# Side-chain replacements in a minibinder against KdsC

The target is 3-deoxy-D-manno-octulosonate 8-phosphate phosphatase KdsC.

Target sequence: MTELRERASRIRLVIFDVDGVLTDGSLYLGDDGQEYKAFNARDGHGMVLLQESGVHLAVITGRTSNVVRMRMESLGVSDIFQGYRHKLPAYEQIKQRHGLSDDQIAYVGDDVIDLPVMRRVGLAIAVADADPRVRELAHWRTTAPGGRGAAREVCELILDAQGRLAPLLASYA

Starting binder sequence: SEAEEIEEDYRDNLRNYRQFLRETVREYRAARSGASKDKVLRRFAIVNGAFMEEFAEIAERRRRQ

A model of the two together, with the target as the first chain:
């Protein structure tokens, strides 16, 4: 078992940044001042599959957006921490809520705001188009960019490392 | 500016800290046993430490400015 798969095998919680990870970072602005976010359906399905296997999911974002809350609730994600420009207090709250150690937690990030948490977790993951410093720190980098399959890859890595991906996929055959 | 960013960071951390305190009080009052109350207080101590470290870092940035 490789070191990456050993780290992934221990994971009981995955924390995602939102902008640039679950989205591609684009802003869609309407004439009425509305702001929209585009989420990826394949990413969402991967997140549901991982949760069904018993791994918890959470998000930490520096921004506040009702669309993020609506999307996460639709996927069954209840640990939604918005408005945290400093992410460590949110990270600690989630960790303590679940009674986990750092080595049981994965974090998926794309920008320097994510570095403090990524230095702490047992599996730090950078999306393909992440900031170079984030990519350098990460234990693993996706091939898909944020908002276009990166989260799906993360979910499948962990499911596969825990021996659950093949049985799950077979159930759809 | 740097000064504006520092002030925004402080305000955000304070807002989040106040929310955390409210939730902690609610959980403590809802806990029905001494053991469950003790768990709430232990979690509070740990998370409170993380908030205090962030306030200290923000204060250091202000001092250096």
């Amino acid at each position: 078992m490789t070191e990456l798969r050993e780290r992934a095998s221990r994971i009981r919680l995955v924390i995602f940044d939102v902008d640039g990870v679950l989205t591609d970072g684009s802003l869609y602005l309407g004439d009425d001042g509305q702001e929209y976010k585009a989420f990826n359906a394949r990413d969402g399905h991967g997140m549901v599959l991982l949760q069904e296997s018993g791994v918890h999911l959470a998000v930490i974002t520096g921004r506040t957006s009702n669309v993020v809350r609506m999307r996460m609730e639709s996927l069954g994600v209840s640990d939604i921490f918005q408005g945290y420009r400093h992410k460590l207090p949110a990270y600690e709250q989630i960790k303590q809520r679940h009674g986990l150690s750092d080595d049981q937690i994965a974090y998926v990030g794309d920008d320097v705001i994510d570095l403090p948490v990524m230095r702490r977790v047992g599996l730090a993951i950078a999306v393909a188009d992440a900031d170079p410093r984030v990519r350098e720190l990460a234990h693993w980098r996706t091939t898909a960019p944020g908002g276009r399959g990166a989260a799906r890859e993360v979910c499948e890595l962990i499911l596969d490392a825990q021996g659950r991906l093949a049985p799950l996929l077979a159930s759809y055959a | 500016s740097e000064a504006e960013e520092i002030e925004e960071d402080y305000r955000d951390n304070l807002r989040n800290y106040r929310q955390f305190l409210r939730e902690t009080v609610r959980e403590y009052r809802a806990a029905r046993s001494g053991a469950s109350k003790d768990k709430v207080l232990r979690r509070f101590a740990i998370v409170n430490g993380a908030f205090m470290e962030e306030f200290a870092e923000i204060a250091e940035r202000r001092r250096r400015q």

All structures and binding effects here are computed, so treat them as plausible estimates rather than measurements.

## 1. Arg43 to Ser

As a result of changing Arg43 to Ser, predicted affinity increases. Arginine, on the binder's second helix, rests against target Gln96. Serine keeps that contact and adds a hydrogen bond, which may outweigh binder Ile46 losing touch with target Glu92. This design becomes the parent sequence.

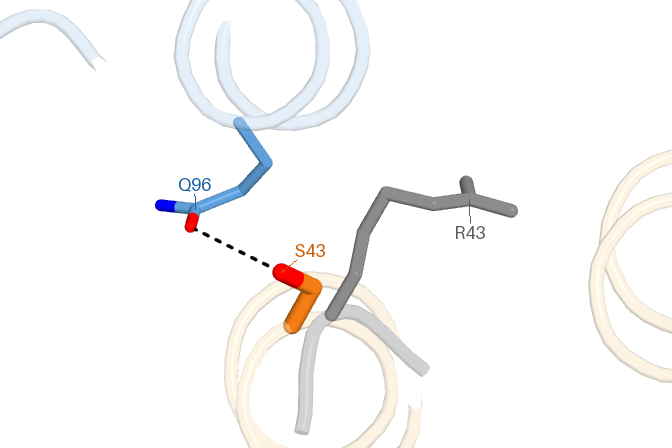
Arg43 (gray) to Ser (orange), with target Gln96 in blue. These views use one predicted model apiece and draw its polar contacts as dashes; some don't hold up in repeat predictions, and the text doesn't count them.

## 2. Glu23 to Asn and Glu54 to Asp

Following Glu23 to Asn and Glu54 to Asp, modelled affinity stays near that of the parent sequence, which is kept. Glu23, on the first helix, only grazes target Gln93 and Arg97, and asparagine makes no lasting contact. On the second helix, the shorter Asp54 still meets target His86 and Pro89 but drops the hydrogen bond to His86, suggesting that bond is dispensable.

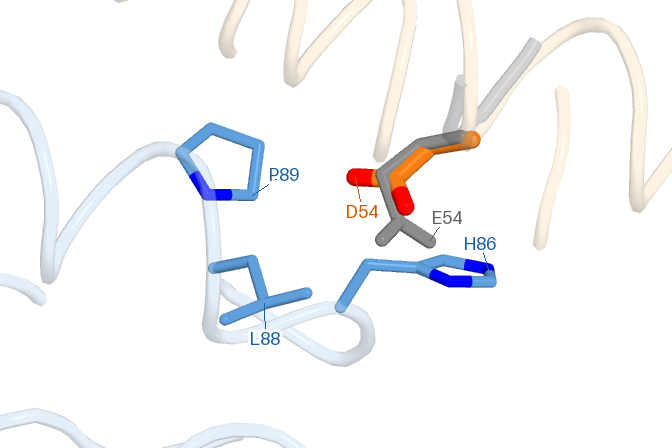
Glu54 to Asp beside target His86, Leu88 and Pro89.

## 3. Arg15 to His

Switch Arg15 to His and the design is expected to bind much like the parent sequence. This first-helix position loses its hydrogen bond to the backbone of target Gly83, apparently at little cost. The replacement is not carried forward.

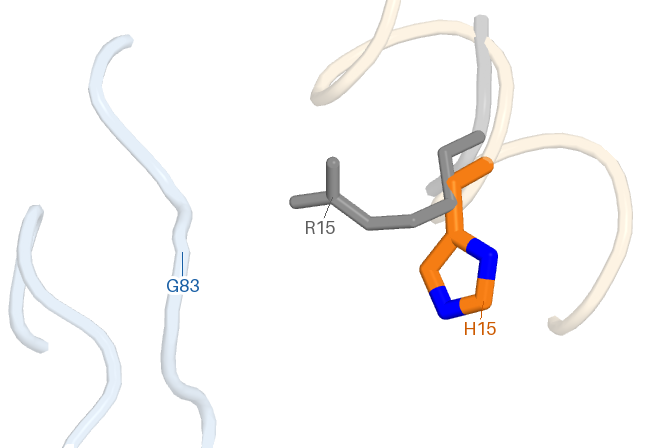
Arg15 to His near target Gly83.

## 4. Glu23 to Leu and Glu54 to Lys

As far as predicted binding goes, Glu23 to Leu with Glu54 to Lys is detrimental. Leu23 finds no regular partner, while Lys54 still hydrogen bonds to target His86 but leaves target Pro89. A positive charge may sit poorly near the target loop carrying Arg85, though neither replacement is tested alone. Both are discarded.

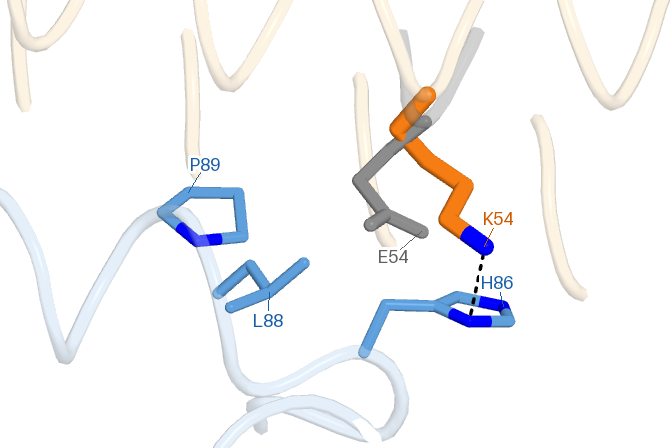
Glu54 to Lys with target His86, Leu88 and Pro89.

## 5. Phe51 to Val

With Phe51 to Val included, the binder is predicted to fall far short of the parent sequence. The second-helix phenylalanine lies against target Tyr84 and Pro89, whereas valine reaches only Pro89. A small hydrophobic group probably cannot bridge the two rings, and Phe51 stays.

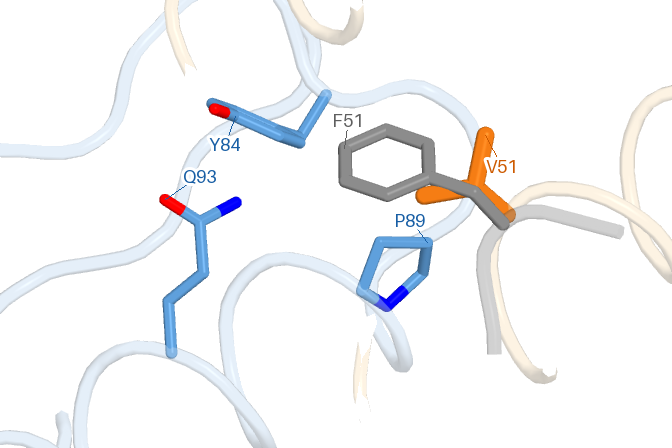
Phe51 to Val with target Tyr84, Pro89 and Gln93.

## 6. Asp9 to Glu and Phe20 to Leu

As a result of Asp9 to Glu and Phe20 to Leu, both on the first helix, computed affinity drops sharply. Asp9 forms a salt bridge with target Arg85 and touches target His86; Glu9 instead leans on Arg85 and hydrogen bonds to His86. Leu20 loses most of phenylalanine's contact with target Gln93. Either change could be responsible, and neither is kept.

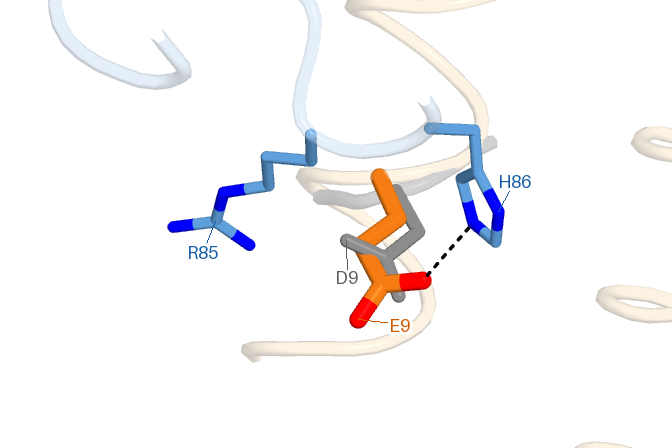
Asp9 to Glu beside target Arg85 and His86.

## 7. Phe51 to Gln

Following Phe51 to Gln, predicted affinity is far below that of the parent sequence. Like valine, glutamine retains target Pro89 and loses target Tyr84. Two chemically different replacements, both rejected, now point to the aromatic contact with Tyr84 as the likely value of Phe51.

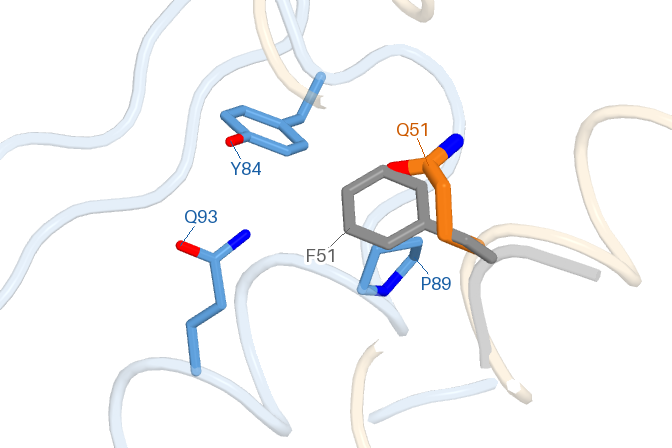
Phe51 to Gln with target Tyr84, Pro89 and Gln93.

## 8. Phe20 to Ile

Change Phe20 to Ile and the design ends up a much weaker predicted binder, so Phe20 stays. Isoleucine still touches target Gln93, and binder Asp9 trades its salt bridge with target Arg85 for a hydrogen bond to target His86. That trade is tolerated in design 2, so the contacts do not explain the drop.

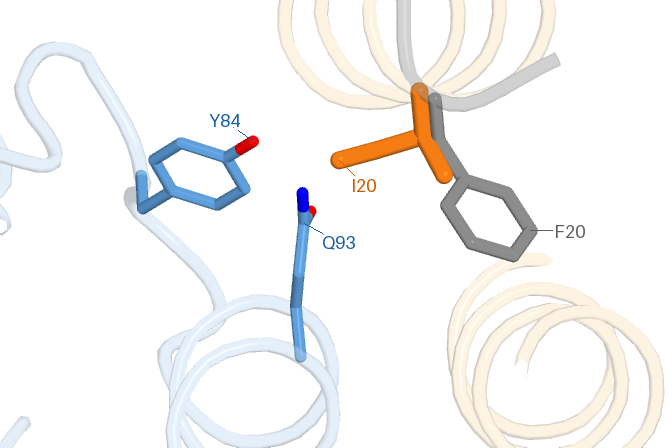
Phe20 to Ile near target Tyr84 and Gln93.

## 9. Arg61 to Glu

For modelled binding, Arg61 to Glu is neutral and is not adopted. Arginine, near the end of the second helix, only brushes target His86, and glutamate has no consistent contact. The position seems too peripheral for a charge reversal to matter.

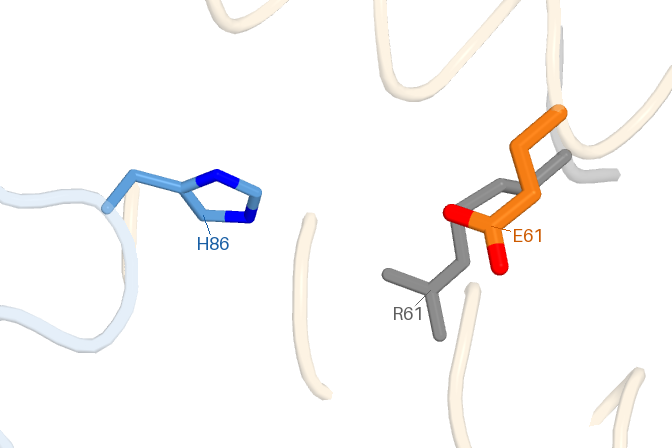
Arg61 to Glu with target His86.

## 10. Glu8 to Thr

With Glu8 to Thr in place, the binder is expected to track the parent sequence closely. The first-helix salt bridge to target Arg85 gives way to a glancing contact. Ion pairs competing with water often contribute little, which may apply here. Glu8 is retained.

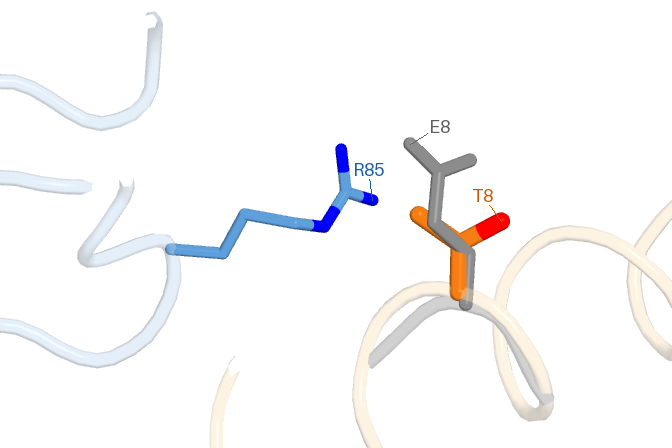
Glu8 to Thr beside target Arg85.

## 11. Glu23 to Asp

After Glu23 to Asp, predicted affinity holds. The shorter acid gives up faint contacts with target Gln93 and Arg97 that were presumably worth little. The parent sequence is unchanged.

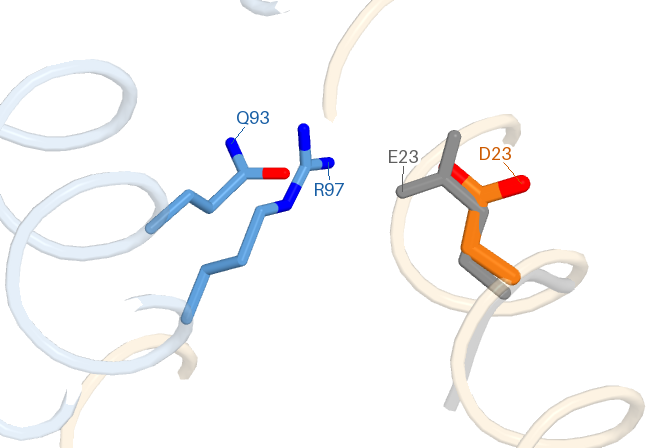
Glu23 to Asp with target Gln93 and Arg97.

## 12. Asn16 to Tyr and Ile58 to Leu

Relative to the parent sequence, computed affinity following Asn16 to Tyr and Ile58 to Leu falls steeply. Asn16, on the first helix, hydrogen bonds to the target's Gly83 backbone and lies against its Tyr84, while second-helix Ile58 scarcely meets target His86. The variant cannot be placed reliably, so its contacts are unknown. Crowding by tyrosine is a plausible cause, but the pair is tested, and dropped, together.

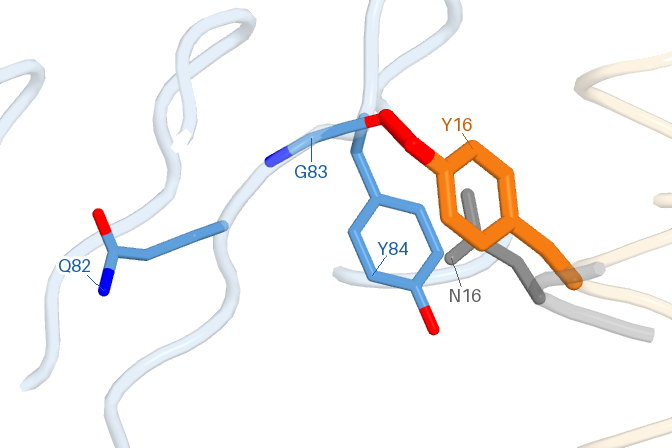
Asn16 to Tyr with target Gln82, Gly83 and Tyr84.

## 13. Glu54 to Gln

Switch Glu54 to Gln and the design is predicted to bind just like the parent sequence, which stands. The amide preserves the hydrogen bond to target His86 and the packing against target His86 and Pro89, so the negative charge appears unnecessary.

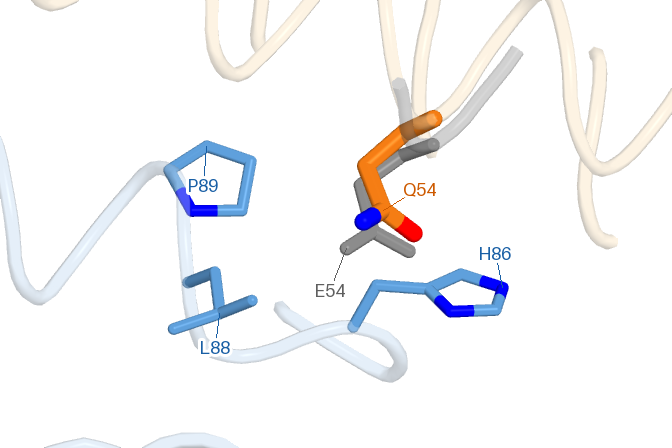
Glu54 to Gln beside target His86, Leu88 and Pro89.

## 14. Val47 to Tyr

As far as expected binding goes, Val47 to Tyr is severely detrimental and is rejected. The second-helix valine sits against Glu92 and Gln93 on the target's helix. No trustworthy arrangement emerges with tyrosine, perhaps because its ring is too bulky to fit between the helices.

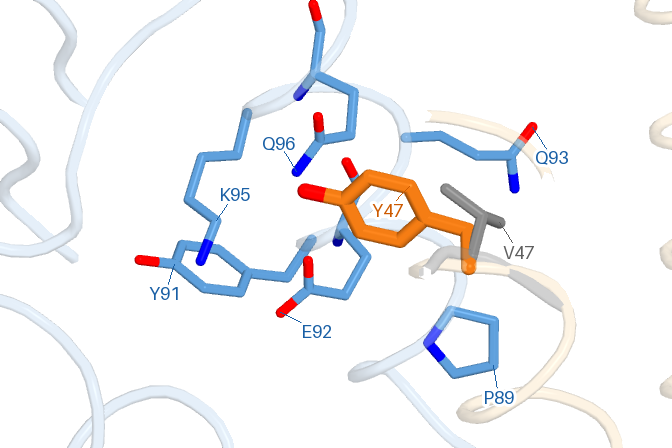
Val47 to Tyr, overlaid on the earlier design's pose, with target Pro89, Tyr91, Glu92, Gln93, Lys95 and Gln96.

## 15. Phe20 to Ser

As long as Phe20 to Ser is included, the binder is predicted to underperform the parent sequence. Serine hardly reaches target Gln93, where the ring presumably supplies a broad packing surface, so Phe20 remains. Serine costs less than isoleucine, however, so lost size cannot be the whole explanation.

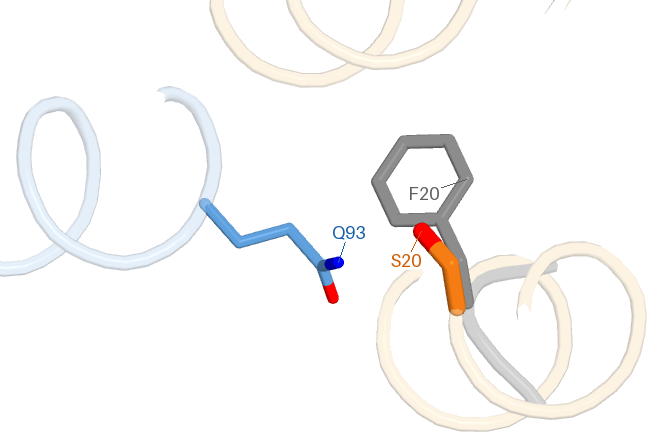
Phe20 to Ser near target Gln93.

## 16. Glu57 to Leu

After Glu57 to Leu, modelled affinity is about the same. This second-helix glutamate only skims target His86, and leucine settles against nothing on the target, so its hydrophobic surface probably goes unused. Glu57 is kept.

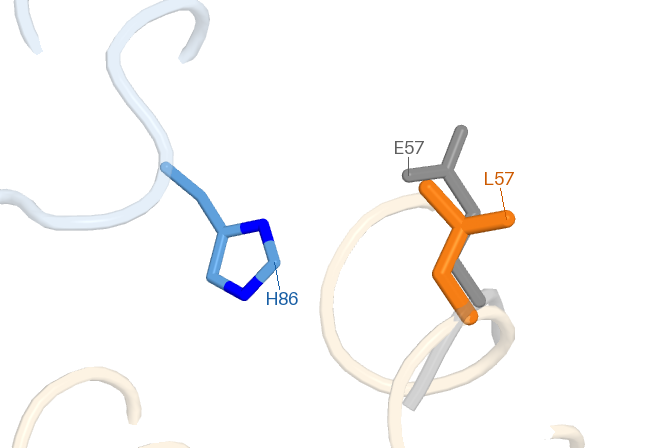
Glu57 to Leu with target His86.

## 17. Glu54 to Thr

Following Glu54 to Thr, predicted affinity rises above that of the parent sequence. Threonine stays against target His86 but gives up the hydrogen bond to it and the contact with target Pro89, while binder Asp9 gains a hydrogen bond to His86. Since neither Asp nor Gln brings a gain, being both compact and uncharged may be what helps. This design becomes the parent sequence.

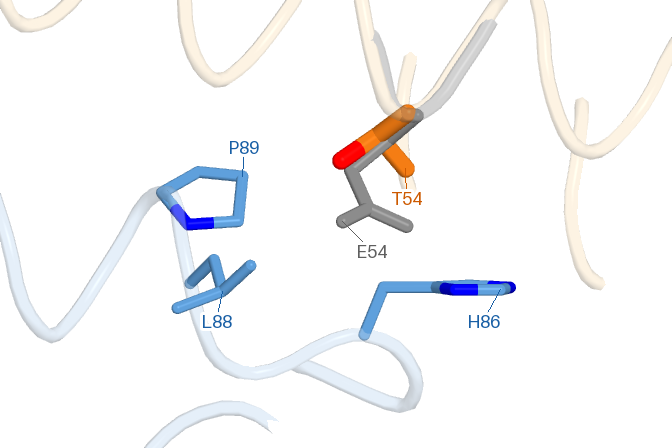
Glu54 to Thr beside target His86, Leu88 and Pro89.

## 18. Glu8 to Asn and Phe20 to Asn

Change Glu8 to Asn and Phe20 to Asn and the result is a weaker predicted binder, which is set aside. Asn8 loses the salt bridge to target Arg85, while Asn20 still contacts target Gln93. Design 10 tolerates losing that bridge, making the missing ring the likelier cause.

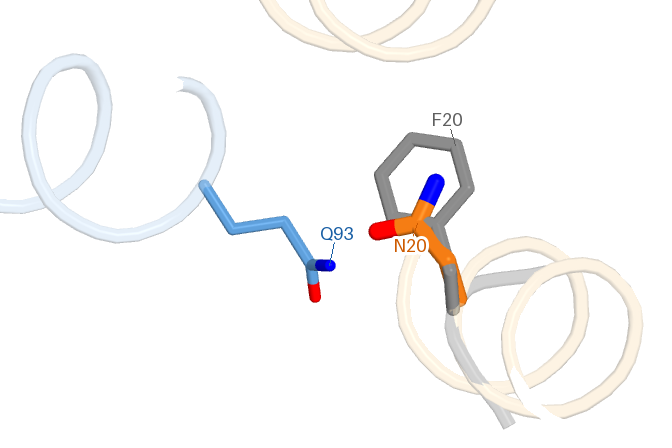
Phe20 to Asn near target Gln93.

## 19. Asn13 to Gln and Thr54 to Ala

For computed binding, Asn13 to Gln with Thr54 to Ala is beneficial, and both are kept. First-helix Asn13 only grazes target Pro89, whereas the longer glutamine hydrogen bonds to the target's Gly83 backbone and rests on its His86. Ala54 keeps threonine's contact with His86.

Around target Arg85, binder Asp9 and Asp12 lose their salt bridges, Asp9 packs there instead, and binder Glu5 gains a backbone hydrogen bond. Glutamine's reach may help, but the credit cannot be divided between the replacements.

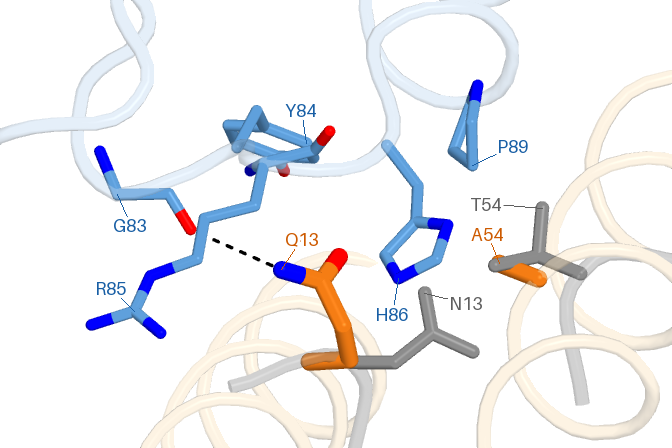
Asn13 to Gln and Thr54 to Ala with target Gly83, Tyr84, Arg85, His86 and Pro89.

## What the predictions favor

Design 19 is the best overall. It carries Gln13, Ser43 and Ala54 and is predicted to bind far better than the start, with a confidently modelled interface.

Final binder sequence: SEAEEIEEDYRDQLRNYRQFLRETVREYRAARSGASKDKVLRSFAIVNGAFMEAFAEIAERRRRQ

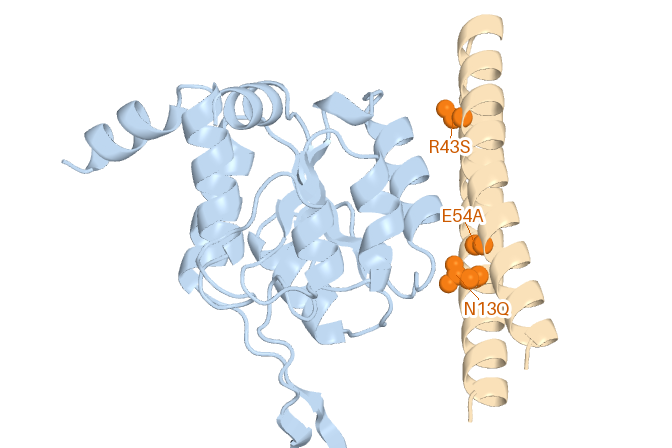
The final complex, with the target pale blue, the binder pale orange and side chains that differ from the start as orange spheres.

The predictions favor phenylalanine at binder position 51, spanning target Tyr84 and Pro89, and at position 20, against target Gln93. Alongside them, a compact Val47 suits target Glu92 and Gln93.

Along the target loop from Gly83 to His86, the favored binder offers the amides of Gln13 and Asn16 to the backbone and puts a small, uncharged residue at position 54. Serine is preferred over arginine at binder position 43, facing target Gln96. Binder positions 8, 15, 23, 57 and 61 tolerate the single replacements tried.

The predictions argue against removing either phenylalanine ring or putting tyrosine's bulk at position 47. Tyrosine at 16 and lysine at 54 also look best avoided, although each is seen only alongside another replacement.